Target, a DUF1292 domain-containing protein from Bacillota: MDKIKFTFEETGENVVFCVLGNTQVNEVAYILVVDENEIEDEDMTAYILKATEADDMDIIYEIVDNDEELSVVVPILEKFLDDFEIEL

Starting binder, a nanobody: QLQLQESGPGLVKPSETLSLTCTVSGGSILINLVYWGWIRQPPGKGLEWIGHILGRTRTKYNPSLENRVTISVDTSKNQFSLKLSSVTAADTAVYYCARWPFISKRLAHRGQGTLVTVSS

The predicted pose of the binder on its target:
Amino acid sequence: MDKIKFTFEETGENVVFCVLGNTQVNEVAYILVVDENEIEDEDMTAYILKATEADDMDIIYEIVDNDEELSVVVPILEKFLDDFEIEL
Amino acid sequence: QLQLQESGPGLVKPSETLSLTCTVSGGSILINLVYWGWIRQPPGKGLEWIGHILGRTRTKYNPSLENRVTISVDTSKNQFSLKLSSVTAADTAVYYCARWPFISKRLAHRGQGTLVTVSS
């Protein structure tokens, strides 16, 4: 399972994400990730990261948080999971 | 710890709109890959899924209710809400707000529930 190291900008907290999937929209790469420490947690939190090219061609991952991007990317990821029903 | 708490009127007249709010504490509704939603339990019956919103943008409703239900999010108050229009006695139930993780979809958190009675 692919893993990436990430640092939350607001808290400075370091996390290792497991990569669960990816997609591309308008040539922008998006990845679906979960904290490796939460992979067996019933209440795991997932994030969408996008690859942003920094100066000198370095790749930076940023959490997608704006409503416009989410409105496009979330339906694509939801279709990936459409075969599962919400448990009661 | 994350907690969900329902609030709203416990008595609603037939044909009016049932309106409930869920206040989230110990966590943020800004987490975009989480299902926030509502379930209910009519007296003597099992749990019924009403609907959910994924993050802030994508709603899905129980087909039997979809014409009458709206779920929305108020990020400034860390709250989400249920509106169920044109209620009848059949809508009398204990209403729970709930949170499901995006990946597992197992019910991880549920409020304590609030009884809503539809009566004249």

The site on the target combines hydrophobic side chains, including L20, L32, I48, V74, L81 and I86, with acidic ones such as D43, D65, D67 and E78. The binder meets it with all three CDR loops, while framework residues cover the target's terminal L88. All structures and effects on binding here are computed estimates, with no experiment behind them. Numbering runs sequentially along each chain, not by an antibody scheme, and mutations are always in the binder.

Q: In CDR1, L33 rests against the target's A46, Y47 and I48. Does L33G weaken the interaction?

A: Yes, the predicted interaction is far weaker. The variant has no reliable pose, but glycine has no side chain, so it probably leaves this hydrophobic patch uncovered.

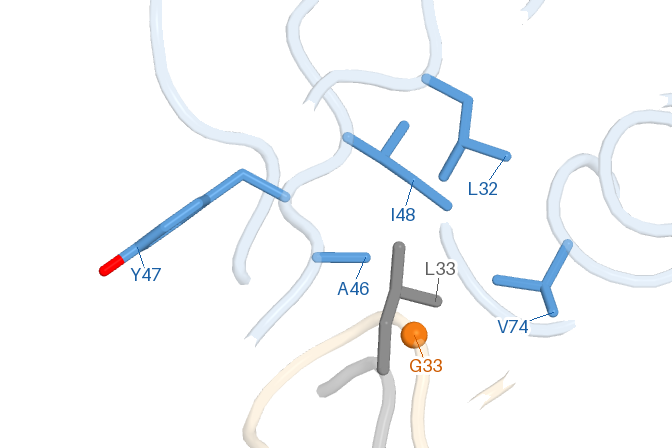
L33G near target A46, Y47 and I48, with the old side chain in gray, the new residue in orange and target residues in blue. Each close-up shows one of several predicted models, with close polar atoms joined by dashes; the discussion ignores those that don't recur across predictions.

Q: Next to L33, the binder's N32 touches target L70. Is N32V+L33R a good idea or a bad idea for binding?

A: A bad idea: predicted binding drops sharply, and the new contacts are uncertain. Burying arginine's charge where leucine sat is a plausible cause, though the valine may contribute.

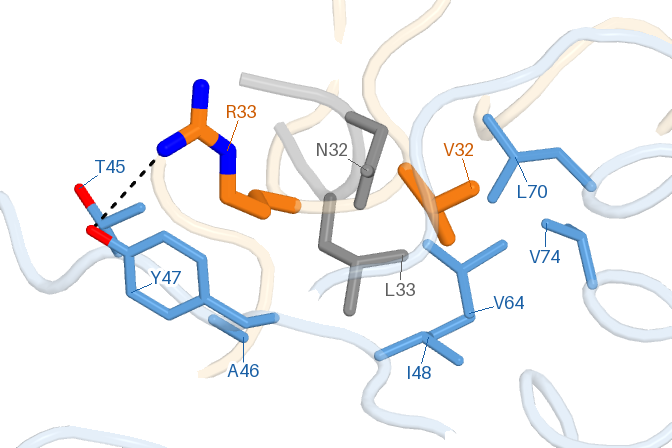
N32V+L33R with target A46, Y47, I48 and L70.

Q: In CDR3, F102 lies against target L32, A46 and L81, while S104 only grazes target E42. Is F102L+S104L predicted to improve on the running best?

A: No, it is a step backward, with no dependable placement. Leucine may fill the phenyl ring's space poorly, or a greasy residue may be unwelcome beside the acidic E42.

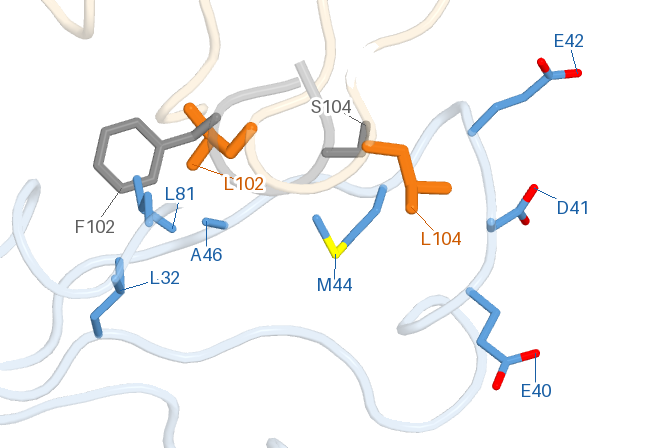
F102L+S104L with target L32, E42, A46 and L81.

Q: K105 in CDR3 lies along target F84 and I86, hydrogen-bonds to the backbone of L81, and pairs backbone to backbone with E87. Would K105I bind better or worse than the running best?

A: Far worse, by prediction, and its pose is unresolved. Lysine offers a long hydrocarbon stem with a hydrogen-bonding tip, a combination that short, branched isoleucine presumably cannot replace.

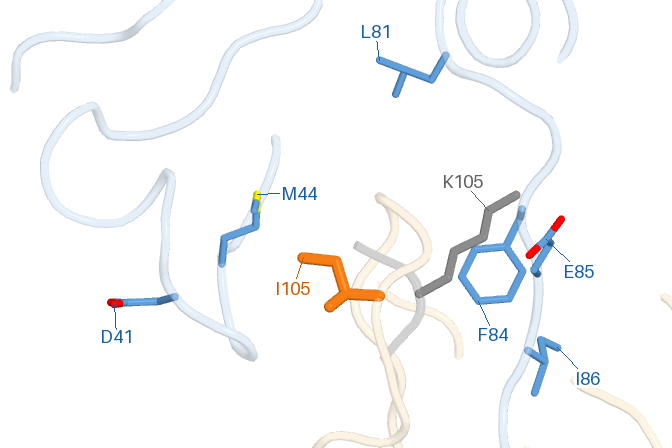
K105I with target L81, F84 and I86.

Q: I103 in CDR3 contacts the target's L20, L32, M44 and A46. Does I103V damage the interface?

A: No, binding is expected to hold, and the running best stays as it is. Valine keeps L20 and M44, gives up L32 and A46, and picks up target L81, apparently an even trade.

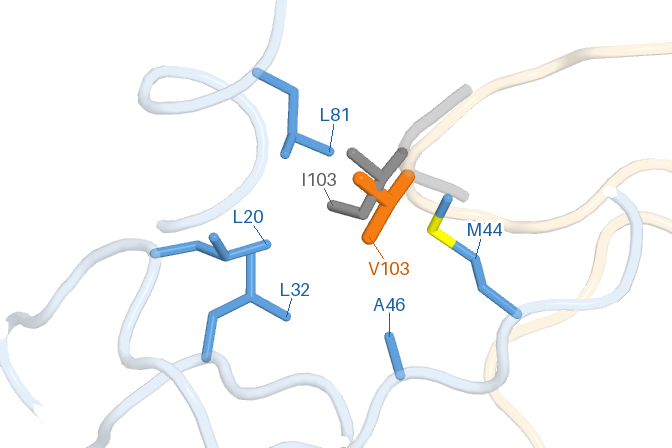
I103V among target L20, L32, M44, A46 and L81.

Q: In CDR2, L54 leans on V74 in a target helix. Tighter or looser binding after L54H?

A: Much looser, in the prediction. No trustworthy arrangement emerges, but a flat, polar imidazole is likely a poor substitute for leucine against valine's methyl groups.

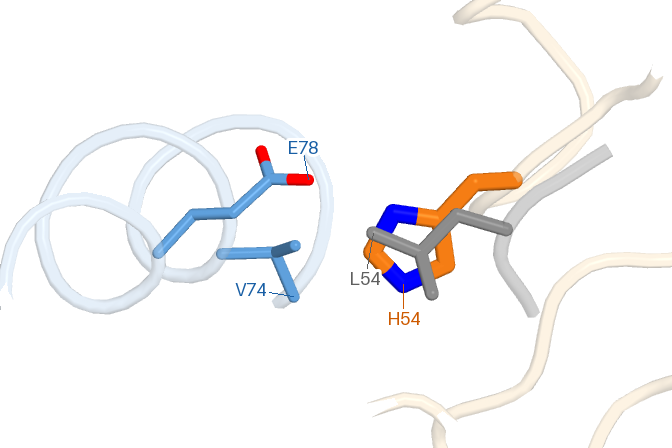
L54H beside target V74 and E78.

Q: Y35 in CDR1 touches target I86, and L54 again starts against target V74. Does Y35V+L54R weaken the interaction?

A: Yes, the computed interaction weakens greatly, leaving the pose in doubt. Valine may fall short of I86, and arginine brings charge to a nonpolar contact. This trial cannot separate the two effects.

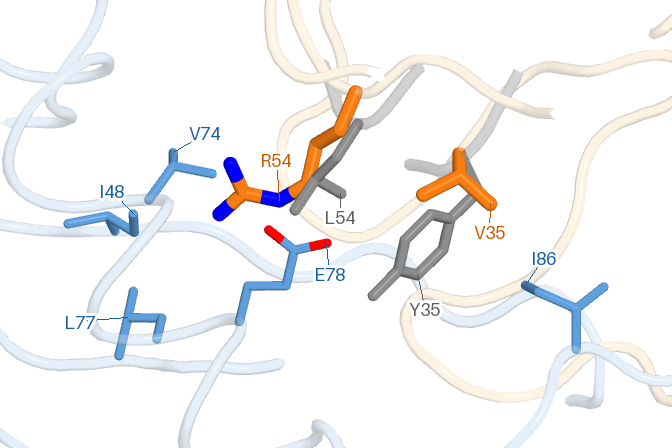
Y35V+L54R laid onto the earlier design's pose, with target V74, E78 and I86.

Q: R99 in CDR3 forms a salt bridge with target D43. Change it together with the leucine on target V74: is L54G+R99K a good idea or a bad one?

A: A bad one, as modelled binding drops and the contacts cannot be read with confidence. Glycine presumably forfeits leucine's packing, while lysine keeps the charge but may meet D43 less well.

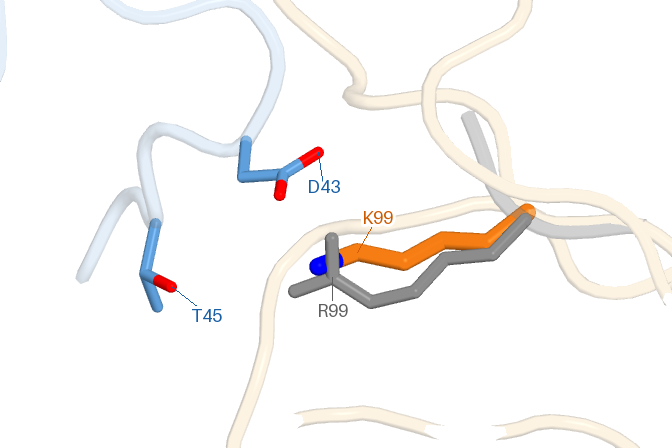
The R99K mutation with target D43 and T45.

Q: T57 in CDR2 just brushes target D67, and I103 sits on target L20, L32, M44 and A46. Is T57V+I103N predicted to be an improvement?

A: No, it is roughly equal and is not kept. V57 reaches target L70, S71 and V74, whereas N103 retains only M44. Other contacts shift too, with binder Y35 leaving target I86 and binder W49 meeting it. A gain at 57 may offset a loss at 103, or both changes may be neutral.

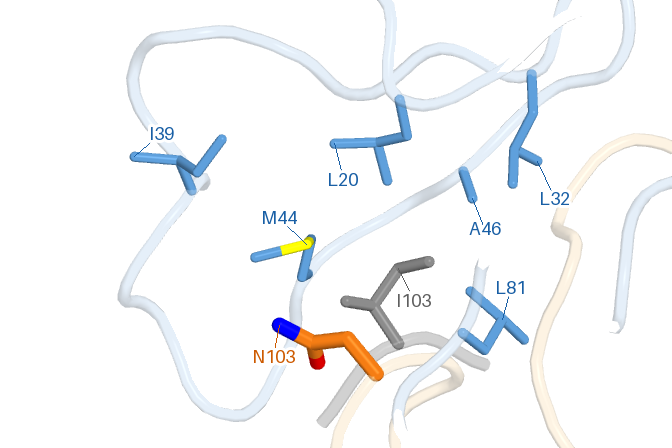
The I103N mutation with target L20, L32, M44 and A46.

Q: Return to the binder's F102, on target L32, A46 and L81. Would F102M bind better or worse than the running best?

A: Worse, as computed, and without a settled pose. Methionine is hydrophobic but flexible. Together with the earlier leucine variant, this suggests that the site prefers a broad, rigid ring.

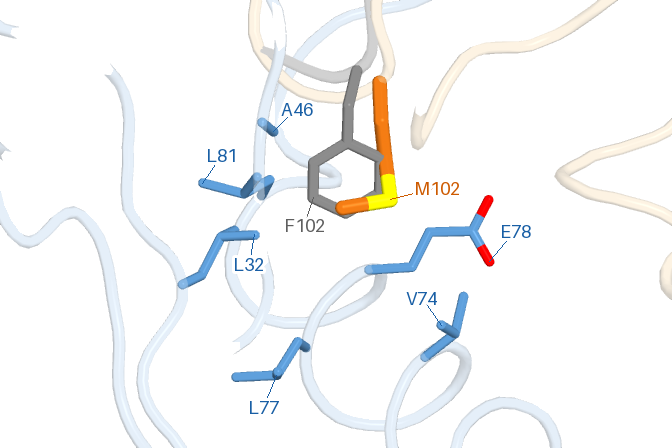
F102M with target L32, A46, V74 and L81.

Q: Consider proline in place of the CDR2 leucine that touches target V74. Does L54P damage the interface?

A: Yes, binding is expected to suffer badly. There is no credible pose to inspect, but proline restricts the backbone and removes its amide hydrogen, which could distort CDR2.

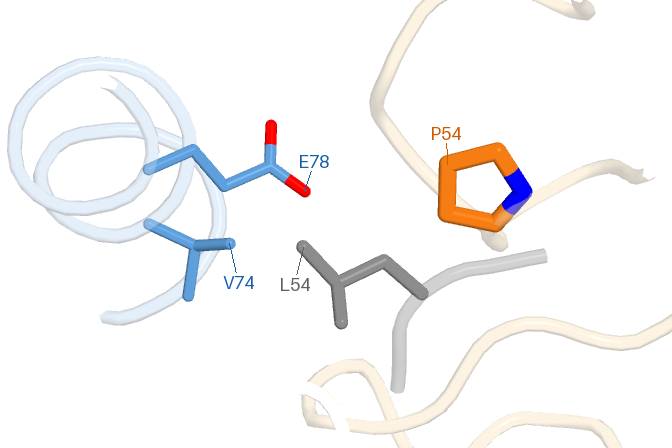
L54P beside target V74 and E78.

Q: The running best is still the starting design, where T57 makes only glancing contact with target D67. Tighter or looser after T57Y?

A: Tighter, by prediction, so T57Y is carried forward. Tyrosine lies on target L70 and S71, and its ring probably covers helix surface that threonine leaves open. Binder L107 also gains a backbone hydrogen bond to target E87, while binder L54 and R58 ease away from target V74 and P75, respectively.

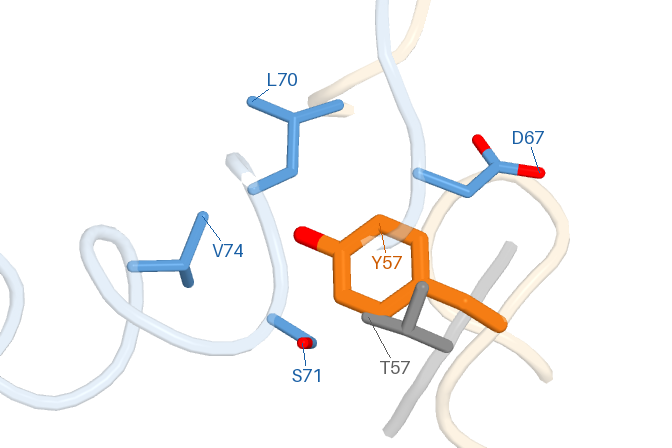
T57Y with target D67, L70, S71 and V74.

Q: Next along CDR2, R58 makes a salt bridge with target E78. Does R58I weaken the interaction?

A: Yes, the modelled interaction weakens. Isoleucine finds target S71 and V74 but cannot pair with E78, and the binder's W100 and K105 lose their hydrogen bonds to the backbone of target E87. The added packing seems not to repay these polar losses.

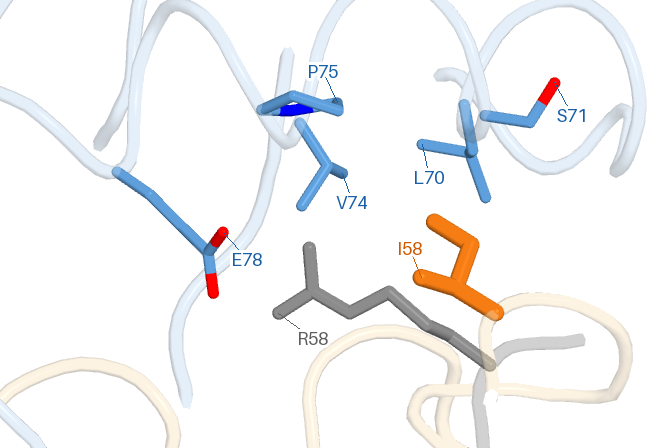
R58I with target S71, V74 and E78.

Q: In the same loop, R56 pairs its charge with target D67. Is R56Y a good idea or a bad idea for binding?

A: A bad idea: predicted affinity falls steeply, and the binder's position becomes uncertain. Tyrosine is uncharged, so losing the salt bridge at this acidic spot is the likely cost.

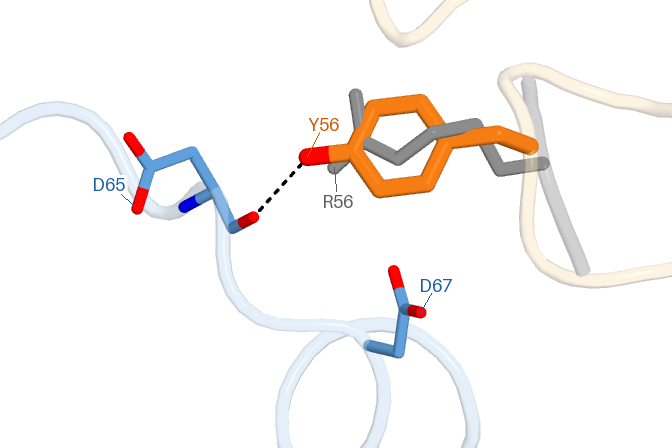
R56Y beside target D65 and D67.

Q: With Y57 in place, the binder's I103 touches target L20, L32, M44, A46 and L81. Is I103V predicted to improve on this running best?

A: Yes, it is an improvement and is kept. Valine holds L20, M44 and L81 while releasing L32 and A46, and binder K105 gains contact with target E85. The smaller side chain may let CDR3 settle differently, though the contacts do not clearly explain why a mutation that was neutral before helps now.

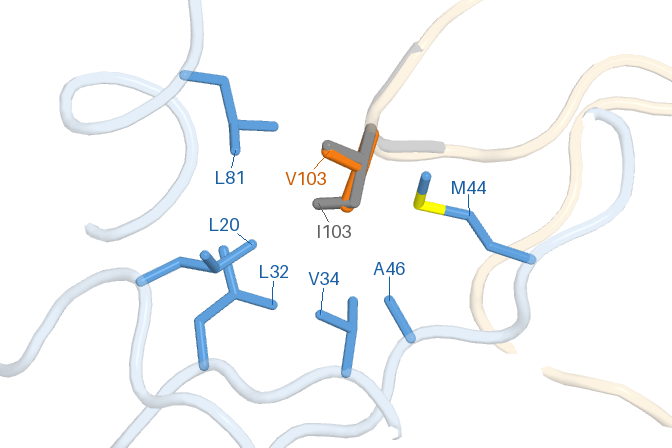
I103V with target L20, L32, M44, A46 and L81.

Q: In CDR3, P101 rests on target D43, which H109 now hardly reaches. Would P101N+H109K bind better or worse than the running best?

A: Better, as computed, and both mutations are carried forward. N101 hydrogen-bonds to the backbone of target D41 and E42 and nestles against E42 and M44, while K109 makes no lasting contact. Binder R99 gains a hydrogen bond to the backbone of target D43. Asparagine's grip on this loop is an attractive explanation, but lysine's charge could also help near an acidic target.

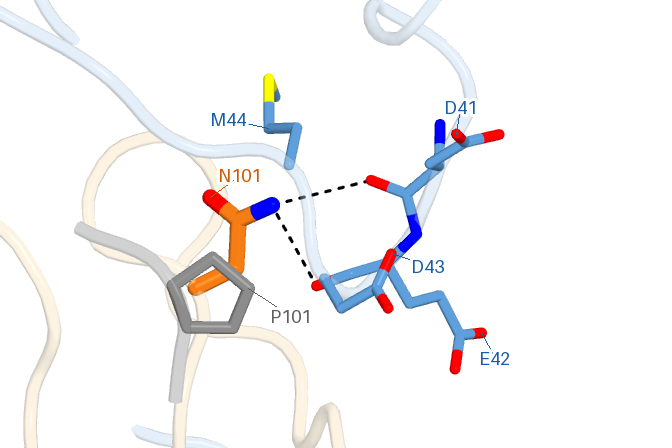
The P101N mutation with target D41, E42, D43 and M44.

Q: Take that asparagine, bonded to the backbone of target D41 and E42. Does N101H damage the interface?

A: Yes, binding is expected to suffer. Histidine merely touches target D43, the asparagine's hydrogen bonds disappear, and binder R99 loses its bond to the D43 backbone. Binder S104 gains one to target E42, apparently too little to compensate. The compact amide probably fits this loop better than a ring does.

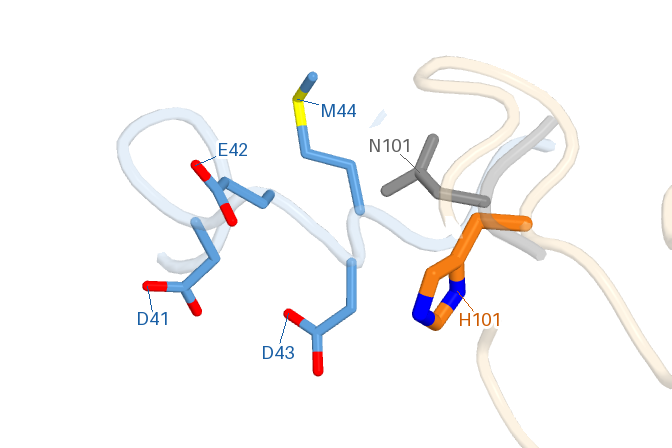
N101H with target D41, E42, D43 and M44.

Q: In the running best, L54 only skims target V74. Tighter or looser binding after L54I?

A: Looser, in the prediction, even though isoleucine does pack against V74. In CDR3, R99 and N101 lose hydrogen bonds to the backbone of target D43 and D41, respectively, while N101 gains one to M44. Branching next to the backbone may shift how the binder sits, but the local contacts alone do not explain the loss.

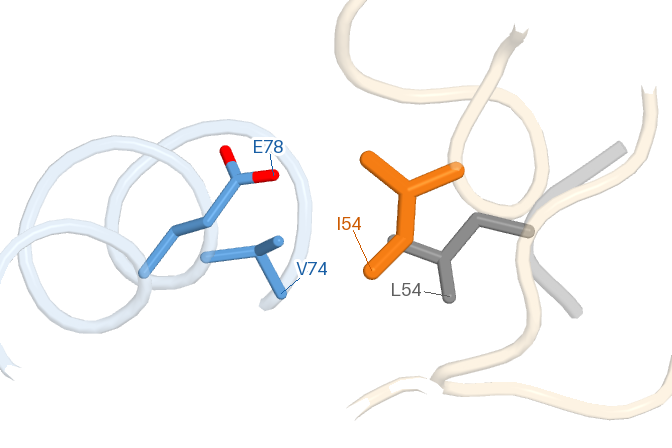
L54I beside target V74 and E78.

The best design overall carries T57Y+P101N+I103V+H109K. It is predicted to bind far better than the start, with moderate confidence in its modelled interface.

Its sequence: QLQLQESGPGLVKPSETLSLTCTVSGGSILINLVYWGWIRQPPGKGLEWIGHILGRYRTKYNPSLENRVTISVDTSKNQFSLKLSSVTAADTAVYYCARWNFVSKRLAKRGQGTLVTVSS

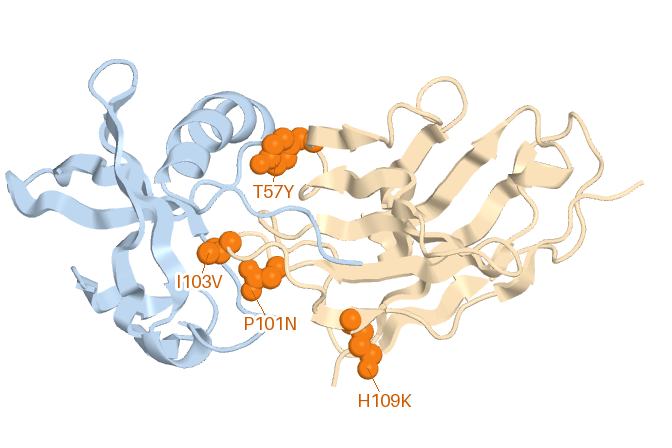
The whole final complex, with the target in pale blue, the binder in pale orange and the side chains that differ from the start as orange spheres.

What, then, does this target want from a binder? The predictions favor well-fitted hydrophobic side chains: leucine at binder position 33 against target A46, Y47 and I48, phenylalanine at 102 against L32 and L81, and tyrosine at 57 on the helix at L70 and S71. They prefer leucine at 54 to every replacement tried, despite its light final contact. Position 103 is more forgiving, with valine favored once Y57 is present.

Around that packing, they favor binder R56 and R58 facing target D65, D67 and E78, and binder K105 lying along target F84 to E87. Asparagine at 101, introduced alongside K109, suits the backbone of target D41 and E42. The predictions argue against stripping or charging the binder's contact leucines, replacing the ring at 102 with leucine or methionine, putting histidine at 101, and trading the basic residues at 56, 58 and 105 for hydrophobic bulk.